# Exploring a nanobody interface with QdtA

The target is the sugar 3,4-ketoisomerase QdtA cupin domain-containing protein from Larkinella.

Target sequence: MATLYTLKSVKDQITELEKLTGLSFQRSYLIYKVPPGQLRGQHRHQNNHSILFCLTGTVTVFVQSAGCDAFYHLNNPNQALHLIPSDWRLLYDFSPDCIVLALASDLYSRLDYISEPYRPVLLPDKESVLN

Starting nanobody, numbered sequentially along the chain: EVQVVESGGGLVQPGGSLRLSCAASGFTSSGASIRYAWYRQAPGNQHERVAIISNLGVLIYRDSVKGRFTISRDNAKNTGYLQMNSLKSEDTAVYYCATIDFGDDPPRNVPPYWGQGTQVTVSS

Folding the sequences together gives this model.
């Protein structure tokens, strides 16, 4: 089950996250300059935990767990979305200026990725959400 | 070289049906890695998104076409489809297919490949 944290620290966000989650992070990467209408993610993991920050702009994260679906609208860099391995995630509706920072608990491994969602995915689409 | 070619447009009466095809060639990945999207543009308007089918089968429809249009794909043929039923005069537009290969390494900001468009005209 994904958890959205609103971080209190302005200087020690990683320390706060490590206390909240018990995780140590092994890598980071950025998602940026995503063309309009494009999707990112579309997977879950066997072992890896992820933290997503939206450093600027906005993005919507669709999360599918075994029991439920959820939407997270990230629009402030103090929001940290923790995705556990079983959370199937899809990022969409990126604003043009959106930069996402991802932190990961594990080194990259192709074998850790699971592409199949739990259920068929049909996302809502209003013109006000996507151009 | 990568090529995207739309076909299947034409003239149809209101309430009629058309099936558009989007033939994608020249990608180096397997056909299962391709996302298909349909956009349309009527004269004097901006492009608007009609439907998306992701490489994993995630579906998004414009609200005004939901229930009337169905996007699908045939990964063996590298071809996307848009079945358009119950057509209305407001569906008149040039329809464009845009494709993205999601089989590349970690996320890349590669612009989609576009076709030349196919005209759909709904009129009595």
């Amino acid at each position: 089950m994904a958890t959205l944290y609103t971080l209190k620290s302005v200087k020690d966000q990683i320390t706060e996250l490590e206390k909240l989650t018990g995780l140590s992070f092994q890598r980071s990467y950025l998602i940026y300059k995503v063309p309009p209408g494009q999707l990112r993610g579309q997977h879950r993991h066997q072992n890896n935990h992820s933290i997503l920050f939206c450093l600027t702009g906005t993005v919507t994260v669709f999360v599918q767990s075994a029991g439920c679906d959820a939407f997270y609208h990230l629009n402030n860099p103090n929001q940290a979305l923790h995705l556990i391995p079983s959370d199937w995630r899809l990022l969409y509706d990126f604003s043009p200026d959106c930069i996402v920072l991802a932190l990961a608990s594990d080194l990259y491994s192709r074998l850790d990725y699971i592409s199949e969602p739990y259920r068929p995915v049909l996302l809502p689409d209003k013109e006000s959400v996507l151009n | 070289e990568v090529q995207v070619v739309e076909s299947g447009g034409g003239l149809v009466q209101p309430g009629g049906s058309l099936r558009l095809s989007c033939a994608a060639s020249g990608f180096t990945s397997s056909g299962a890695s391709i996302r298909y999207a349909w956009y349309r543009q009527a004269p004097g308007n901006q492009h608007e998104r009609v439907a998306i089918i992701s490489n994993l089968g995630v579906l998004i429809y414009r609200d005004s076409v939901k229930g009337r249009f169905t996007i699908s794909r045939d990964n063996a043929k590298n071809t996307g489809y848009l079945q358009m039923n119950s057509l209305k005069s407001e569906d008149t537009a040039v329809y464009y297919c845009a494709t993205i290969d999601f089989g590349d390494d970690p996320p890349r900001n590669v612009p989609p490949y576009w076709g030349q468009g196919t005209q759909v005209t709904v009129s009595s």

All structures and binding effects here are a model's predictions, presumably reasonable but not measured.

## 1. Phe102Leu

Binder Phe102, in CDR3, only grazes target Leu39. What happens when leucine takes its place?

Prediction: Computed binding goes up, and this variant becomes the working design. Leu102 has no lasting target contact, but binder Asp63 no longer sits near target Glu127. Separating those negative charges may help, though any link to position 102 is indirect.

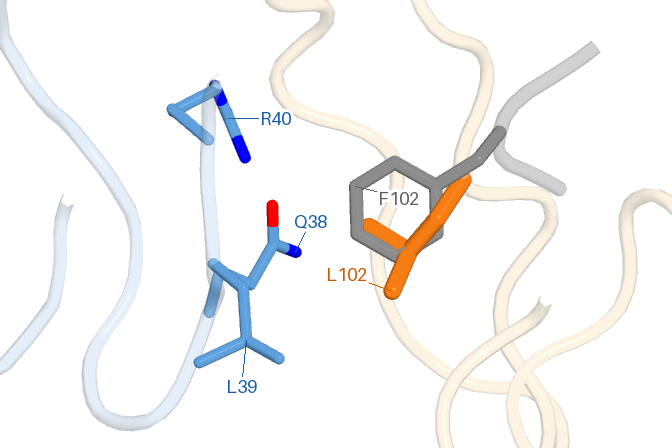
Phe102Leu, with the old side chain gray, the new one orange, and target Gln38, Leu39 and Arg40 blue. Throughout, dashed lines are the polar contacts of just the one model drawn; the text goes by what most predictions agree on, which may be fewer bonds.

## 2. Leu59Arg and Pro112Glu

In CDR2, binder Leu59 forms backbone-to-backbone hydrogen bonds with target Val121 and Leu123, while Pro112 in CDR3 has no regular partner. How do charged residues fare here?

Prediction: Computed binding goes down sharply, and the working design stays unchanged. No reliable bound arrangement emerges. Arginine may disturb pairing with this hydrophobic target strand, but either substitution could be responsible.

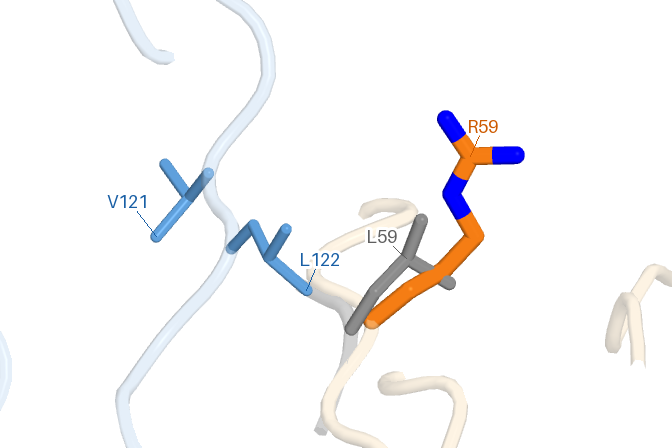
Leu59Arg overlaid on the earlier design's pose, beside target Val121 and Leu122.

## 3. Ile100Asn and Pro111Asp

Binder Ile100 rests against target Gln38, whereas binder Pro111 makes no consistent contact. What follows from making both CDR3 positions polar?

Prediction: The pair raises computed binding and is carried forward. Asn100 gives up the Gln38 contact, and Asp111 brushes target Pro35. Binder Ile52 now meets target Gly37, and binder Val58 meets target Leu39. The gain may reflect better seating of CDR2, with neither substitution earning the credit alone.

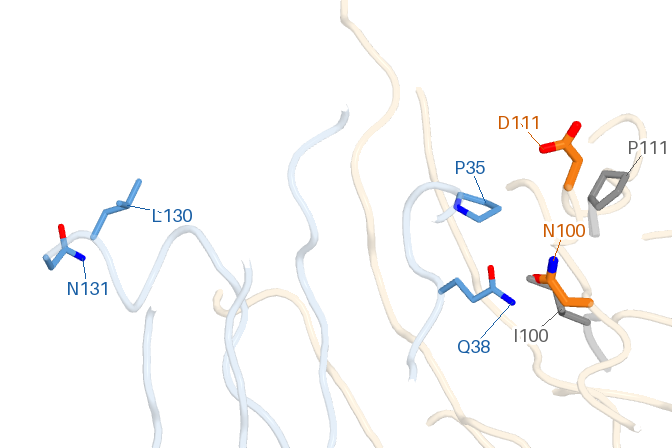
Ile100Asn and Pro111Asp with target Pro35, Gln38, Leu130 and Asn131.

## 4. Asp111Tyr

The binder's new Asp111 lies just within reach of target Pro35. What does tyrosine do in this CDR3 position?

Prediction: Computed binding falls steeply, so Asp111 stays. The nanobody cannot be placed with confidence. Since both proline and aspartate are accommodated, the aromatic ring may simply be too large.

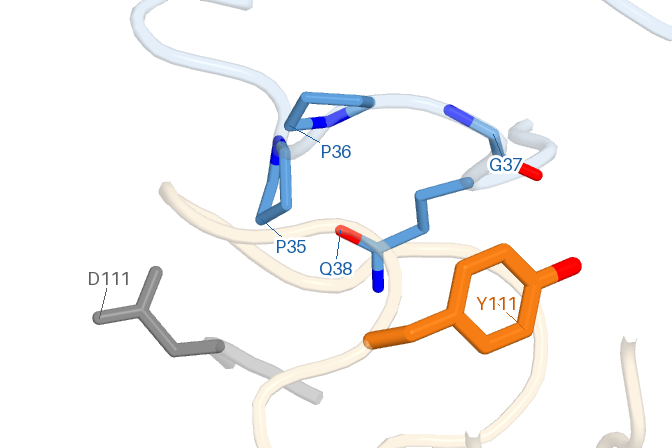
Asp111Tyr superimposed on the earlier pose, with target Pro35, Pro36, Gly37 and Gln38.

## 5. Asn55Thr and Val110Asn

Binder Asn55 in CDR2 hydrogen-bonds to target Gln42, and binder Val110 in CDR3 lightly touches target Pro35 and Gln38. How does changing both affect the design?

Prediction: Computed binding goes far down, and neither substitution is kept. Without a trustworthy pose, the cause is uncertain. Threonine might fail to reach Gln42, or asparagine might unsettle CDR3.

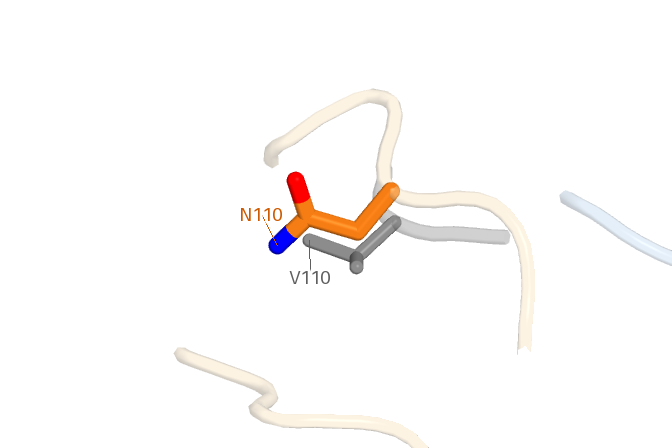
Val110Asn, with no target residue near enough to be drawn.

## 6. Leu59Met

Binder Leu59 pairs its backbone with target Val121 and Leu123. What if its side chain becomes methionine, also hydrophobic but unbranched?

Prediction: Computed binding goes down, and leucine is retained. Met59 makes the same backbone hydrogen bonds, so the contacts do not explain the loss. Perhaps the less flexible leucine fits better beside the strand.

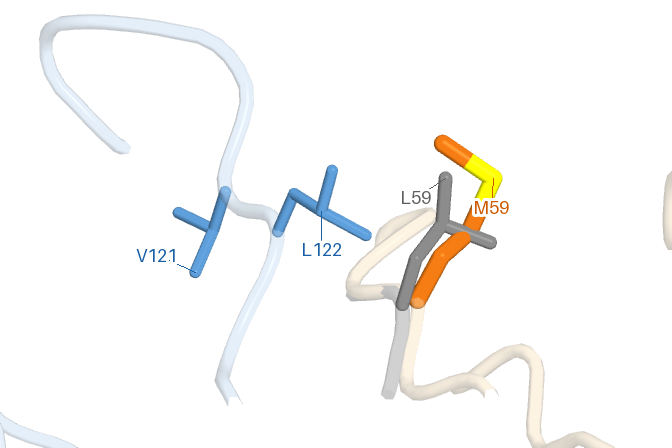
Leu59Met beside target Val121 and Leu122.

## 7. Leu59Phe

How does aromatic phenylalanine compare with binder Leu59 at this same backbone pairing with target Val121 and Leu123?

Prediction: There is a large drop in computed binding, and Leu59 again stays. No dependable complex is found. Together with the methionine result, this suggests that shape matters here as well as hydrophobicity.

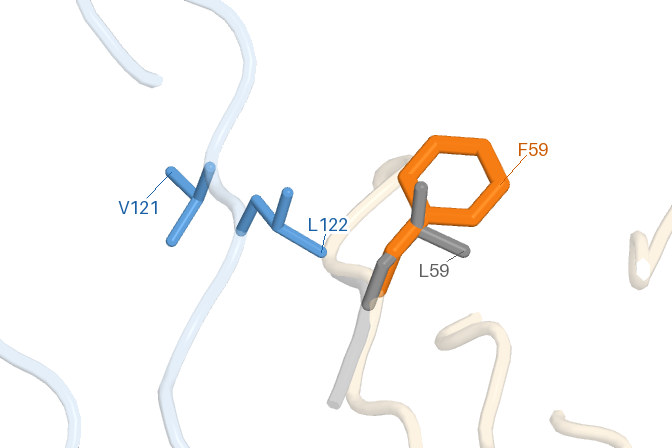
Leu59Phe beside target Val121 and Leu122.

## 8. Ile52Val

In CDR2, binder Ile52 lies against target Gly37. What is the effect of valine, one carbon smaller?

Prediction: The substitution lowers computed binding and is set aside. Val52 loses the Gly37 contact. Binder Asn100 gains a hydrogen bond to target Gln38, but binder Asn109 loses its bond to the target's Lys33 backbone and its packing against Pro35. Glycine offers no side chain, so reaching it probably takes isoleucine's extra length.

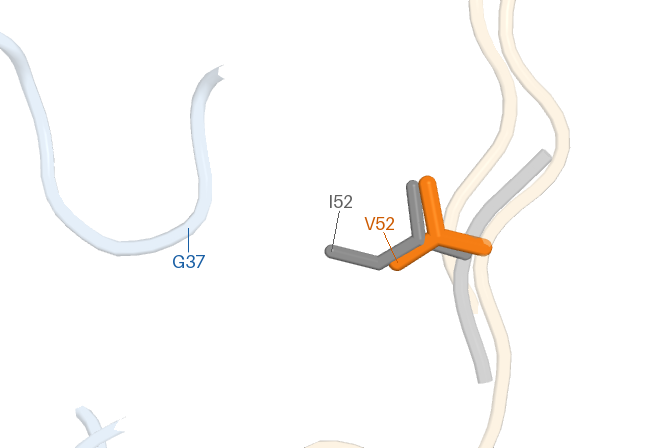
Ile52Val next to target Gly37.

## 9. Leu102Gly and Arg108Tyr

Binder Leu102 skims target Gln38, and binder Arg108 skims target Gln38 and Arg40. What comes of putting glycine and tyrosine at these CDR3 positions?

Prediction: Computed binding declines, leaving the working design as it was. Neither new residue holds a target contact. Binder Tyr39 gains a hydrogen bond to the backbone of target Pro36, and binder Pro112 replaces Asn109 against target Pro35. The loop seems to shift, perhaps loosened by glycine, although the two effects cannot be separated.

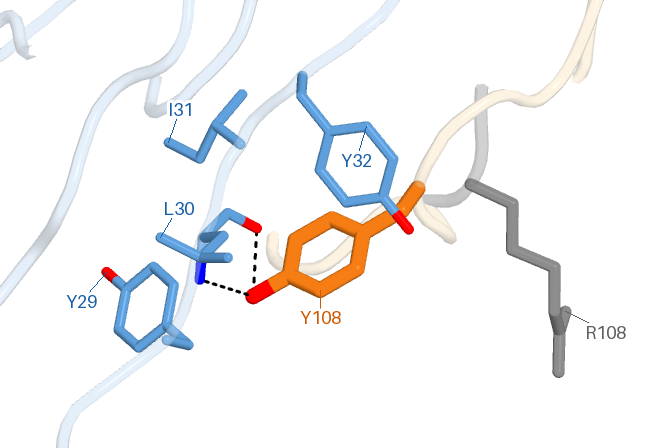
Arg108Tyr with target Tyr29, Leu30, Ile31 and Tyr32.

## 10. Pro107Phe

Binder Pro107, in CDR3, makes only glancing contact with target Arg40. Which way does phenylalanine move the result?

Prediction: Computed binding goes up, and Phe107 joins the working design. Its backbone hydrogen-bonds to Arg40, while its ring sits against target Tyr108 and Tyr113. Aromatic packing probably contributes, and removing proline's constraint may help the backbone find its partner.

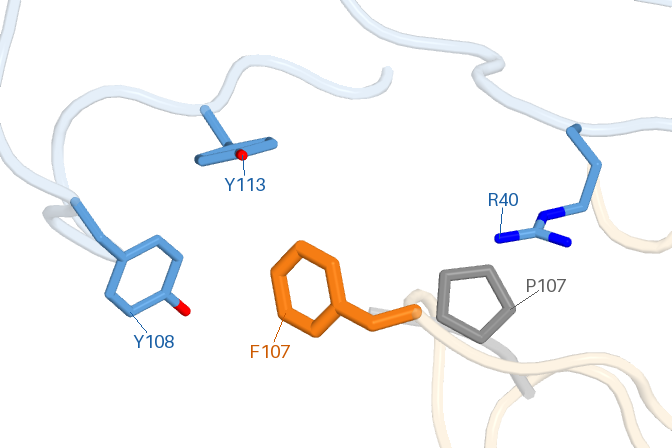
Pro107Phe with target Arg40, Tyr108 and Tyr113.

## 11. Ser54Thr and Asn55Asp

Binder Ser54 and Asn55, in CDR2, both hydrogen-bond to target Gln42. What happens when one gains a methyl group and the other a negative charge?

Prediction: Computed binding drops a long way, and the pair is discarded. Both hydrogen bonds survive, Thr54 also presses on Gln42, and binder Phe107 reaches target Tyr29. However, binder Ile52, Val58 and Asp63 lose contacts with target Gly37, Leu39 and Ser128, respectively. Added bulk or charge may displace CDR2 while preserving the local bonds.

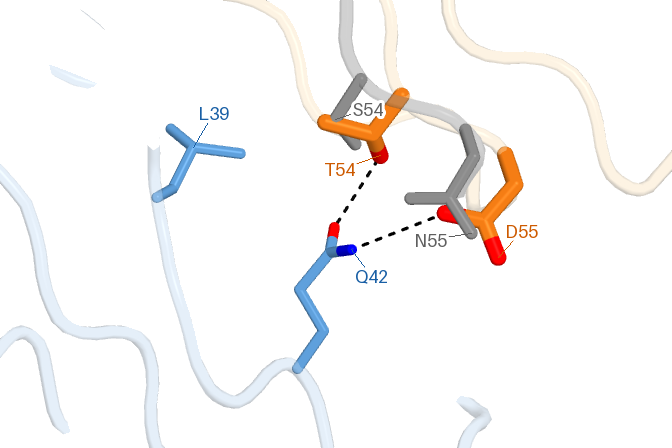
Ser54Thr and Asn55Asp with target Leu39 and Gln42.

## 12. Leu56Lys and Ile60Val

Binder Leu56 sits against target Gln42 and Ser115, and binder Ile60 against target Leu123. How does CDR2 respond to lysine at the first position and valine at the second?

Prediction: The variant is not kept, because computed binding goes down heavily. Its placement on the target is unreliable. Burying a charge and trimming a hydrophobic contact are both plausible costs.

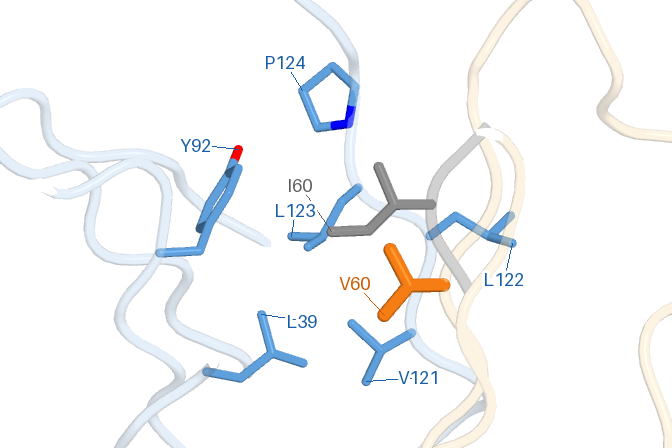
Ile60Val with target Leu39, Tyr92 and Val121 through Pro124.

## 13. Leu56His and Tyr61Val

Binder Leu56 contacts target Gln42 and Ser115, while Tyr61, further along CDR2, leans on target Leu122. What do histidine and valine bring?

Prediction: Computed binding ends up much lower, so both original residues remain. His56 keeps Gln42 but loses Ser115, and Val61 still meets Leu122. Binder Tyr39, Gln46 and Val58 gain contacts with target Leu130, Val129 and Trp88, respectively, while binder Asp63 loses its bond to target Ser128. The new contacts apparently cannot offset a poorer fit at one or both substituted positions.

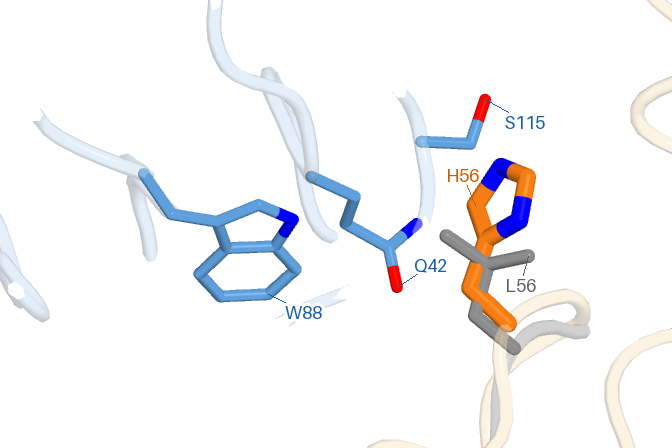
Leu56His with target Gln42, Trp88 and Ser115.

## 14. Leu59Val and Phe107Ile

Binder Leu59 pairs with target Val121 and Leu123 and rests on Leu122. Binder Phe107 engages target Arg40, Tyr108 and Tyr113. What if both become smaller, beta-branched residues?

Prediction: Computed binding goes down markedly, and the working design stands. Val59 preserves leucine's contacts, but Ile107 loses both tyrosines and the hydrogen bond, merely brushing Arg40. Binder Ile60 gains target Leu39 and Asp125, while binder Val58 loses target Leu39 and Leu123, and binder Asp63 loses target Ser128. Lost aromatic packing and a shifted CDR2 could both contribute.

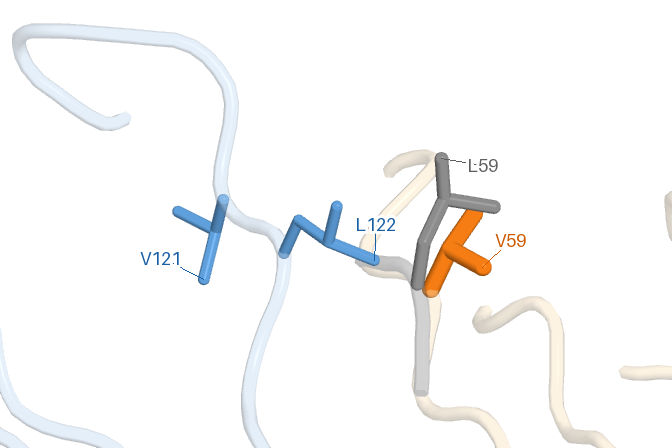
Leu59Val beside target Val121 and Leu122.

## 15. Val58Trp

Binder Val58, in CDR2, nestles among target Leu39, Leu90, Val121 and Leu123. How does tryptophan fare on this hydrophobic patch?

Prediction: Computed binding plunges, so valine is kept. No convincing bound pose remains. The patch probably has room for a compact side chain but not for two fused rings.

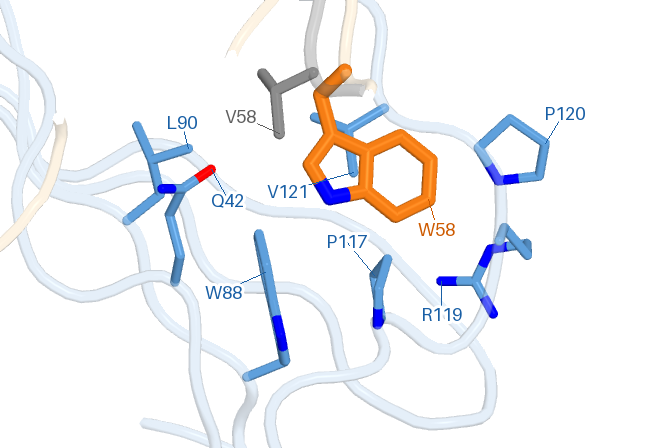
Val58Trp overlaid on the earlier pose, with target residues including Trp88, Leu90 and Val121.

## 16. Arg35Gln and Asn100Ile

Binder Arg35, in CDR1, hydrogen-bonds to the backbone of target Gly37, while Asn100 in CDR3 has no stable contact. What results from glutamine at 35 and a return to isoleucine at 100?

Prediction: Computed binding rises, and both substitutions are adopted. Gln35 keeps the Gly37 bond, which evidently needs no positive charge. Binder Ile100 and Leu102 now pack against target Gln38, although binder Asp63 loses its bond to target Ser128. The added packing may explain the gain, but neither substitution is tested alone.

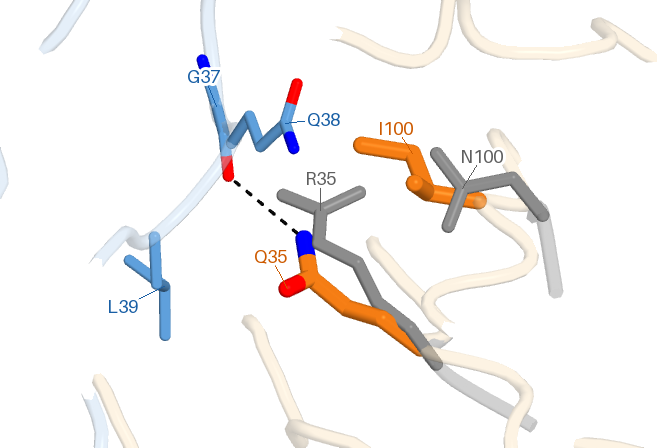
Arg35Gln and Asn100Ile with target Gly37, Gln38 and Leu39.

## The resulting design

Variant 16 is the best overall, carrying Arg35Gln, Phe102Leu, Pro107Phe and Pro111Asp. Its computed binding is far above that of the starting nanobody, and its interface is predicted with confidence.

Final sequence: EVQVVESGGGLVQPGGSLRLSCAASGFTSSGASIQYAWYRQAPGNQHERVAIISNLGVLIYRDSVKGRFTISRDNAKNTGYLQMNSLKSEDTAVYYCATIDLGDDPFRNVDPYWGQGTQVTVSS

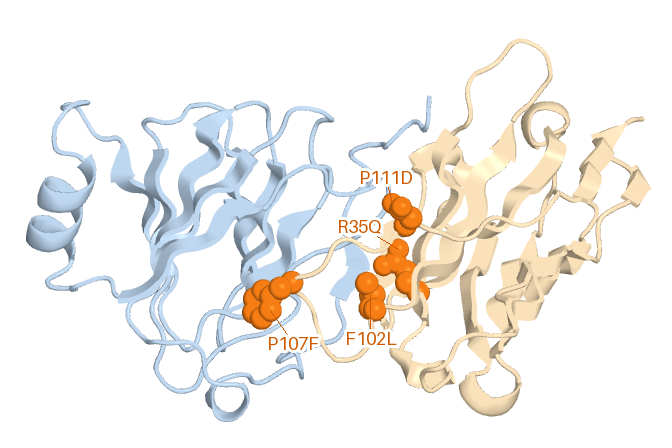
The final complex, with the target pale blue, the binder pale orange, and side chains that differ from the start as orange spheres.

## What this target wants from a binder

The predictions favor a closely fitted CDR2 along the target strand from Val121 to Leu123. Binder Leu59 supplies the backbone pairing, flanked by compact, hydrophobic Val58 and Ile60, with Tyr61 on target Leu122. Small, neutral Ser54 and Asn55 hydrogen-bond to target Gln42, binder Leu56 packs against it, and binder Ile52 appears to need its full length. Nearby, framework Arg49 forms salt bridges with target Asp93 and Asp125.

They also favor a CDR3 that follows the target loop from Tyr32 to Arg40, using Asn109 and the backbones of Pro106, Phe107, Arg108 and Val110 for hydrogen bonds. An aromatic ring at binder position 107 reaches target Tyr113, and aliphatic residues at binder positions 100 and 102 cover target Gln38. In CDR1, a hydrogen-bond donor at 35 meets target Gly37.

The predictions discourage bulky rings at binder positions 58, 59 and 111. They also call for caution throughout CDR2, where every variant tried lowers computed binding, even those that keep the local hydrogen bonds.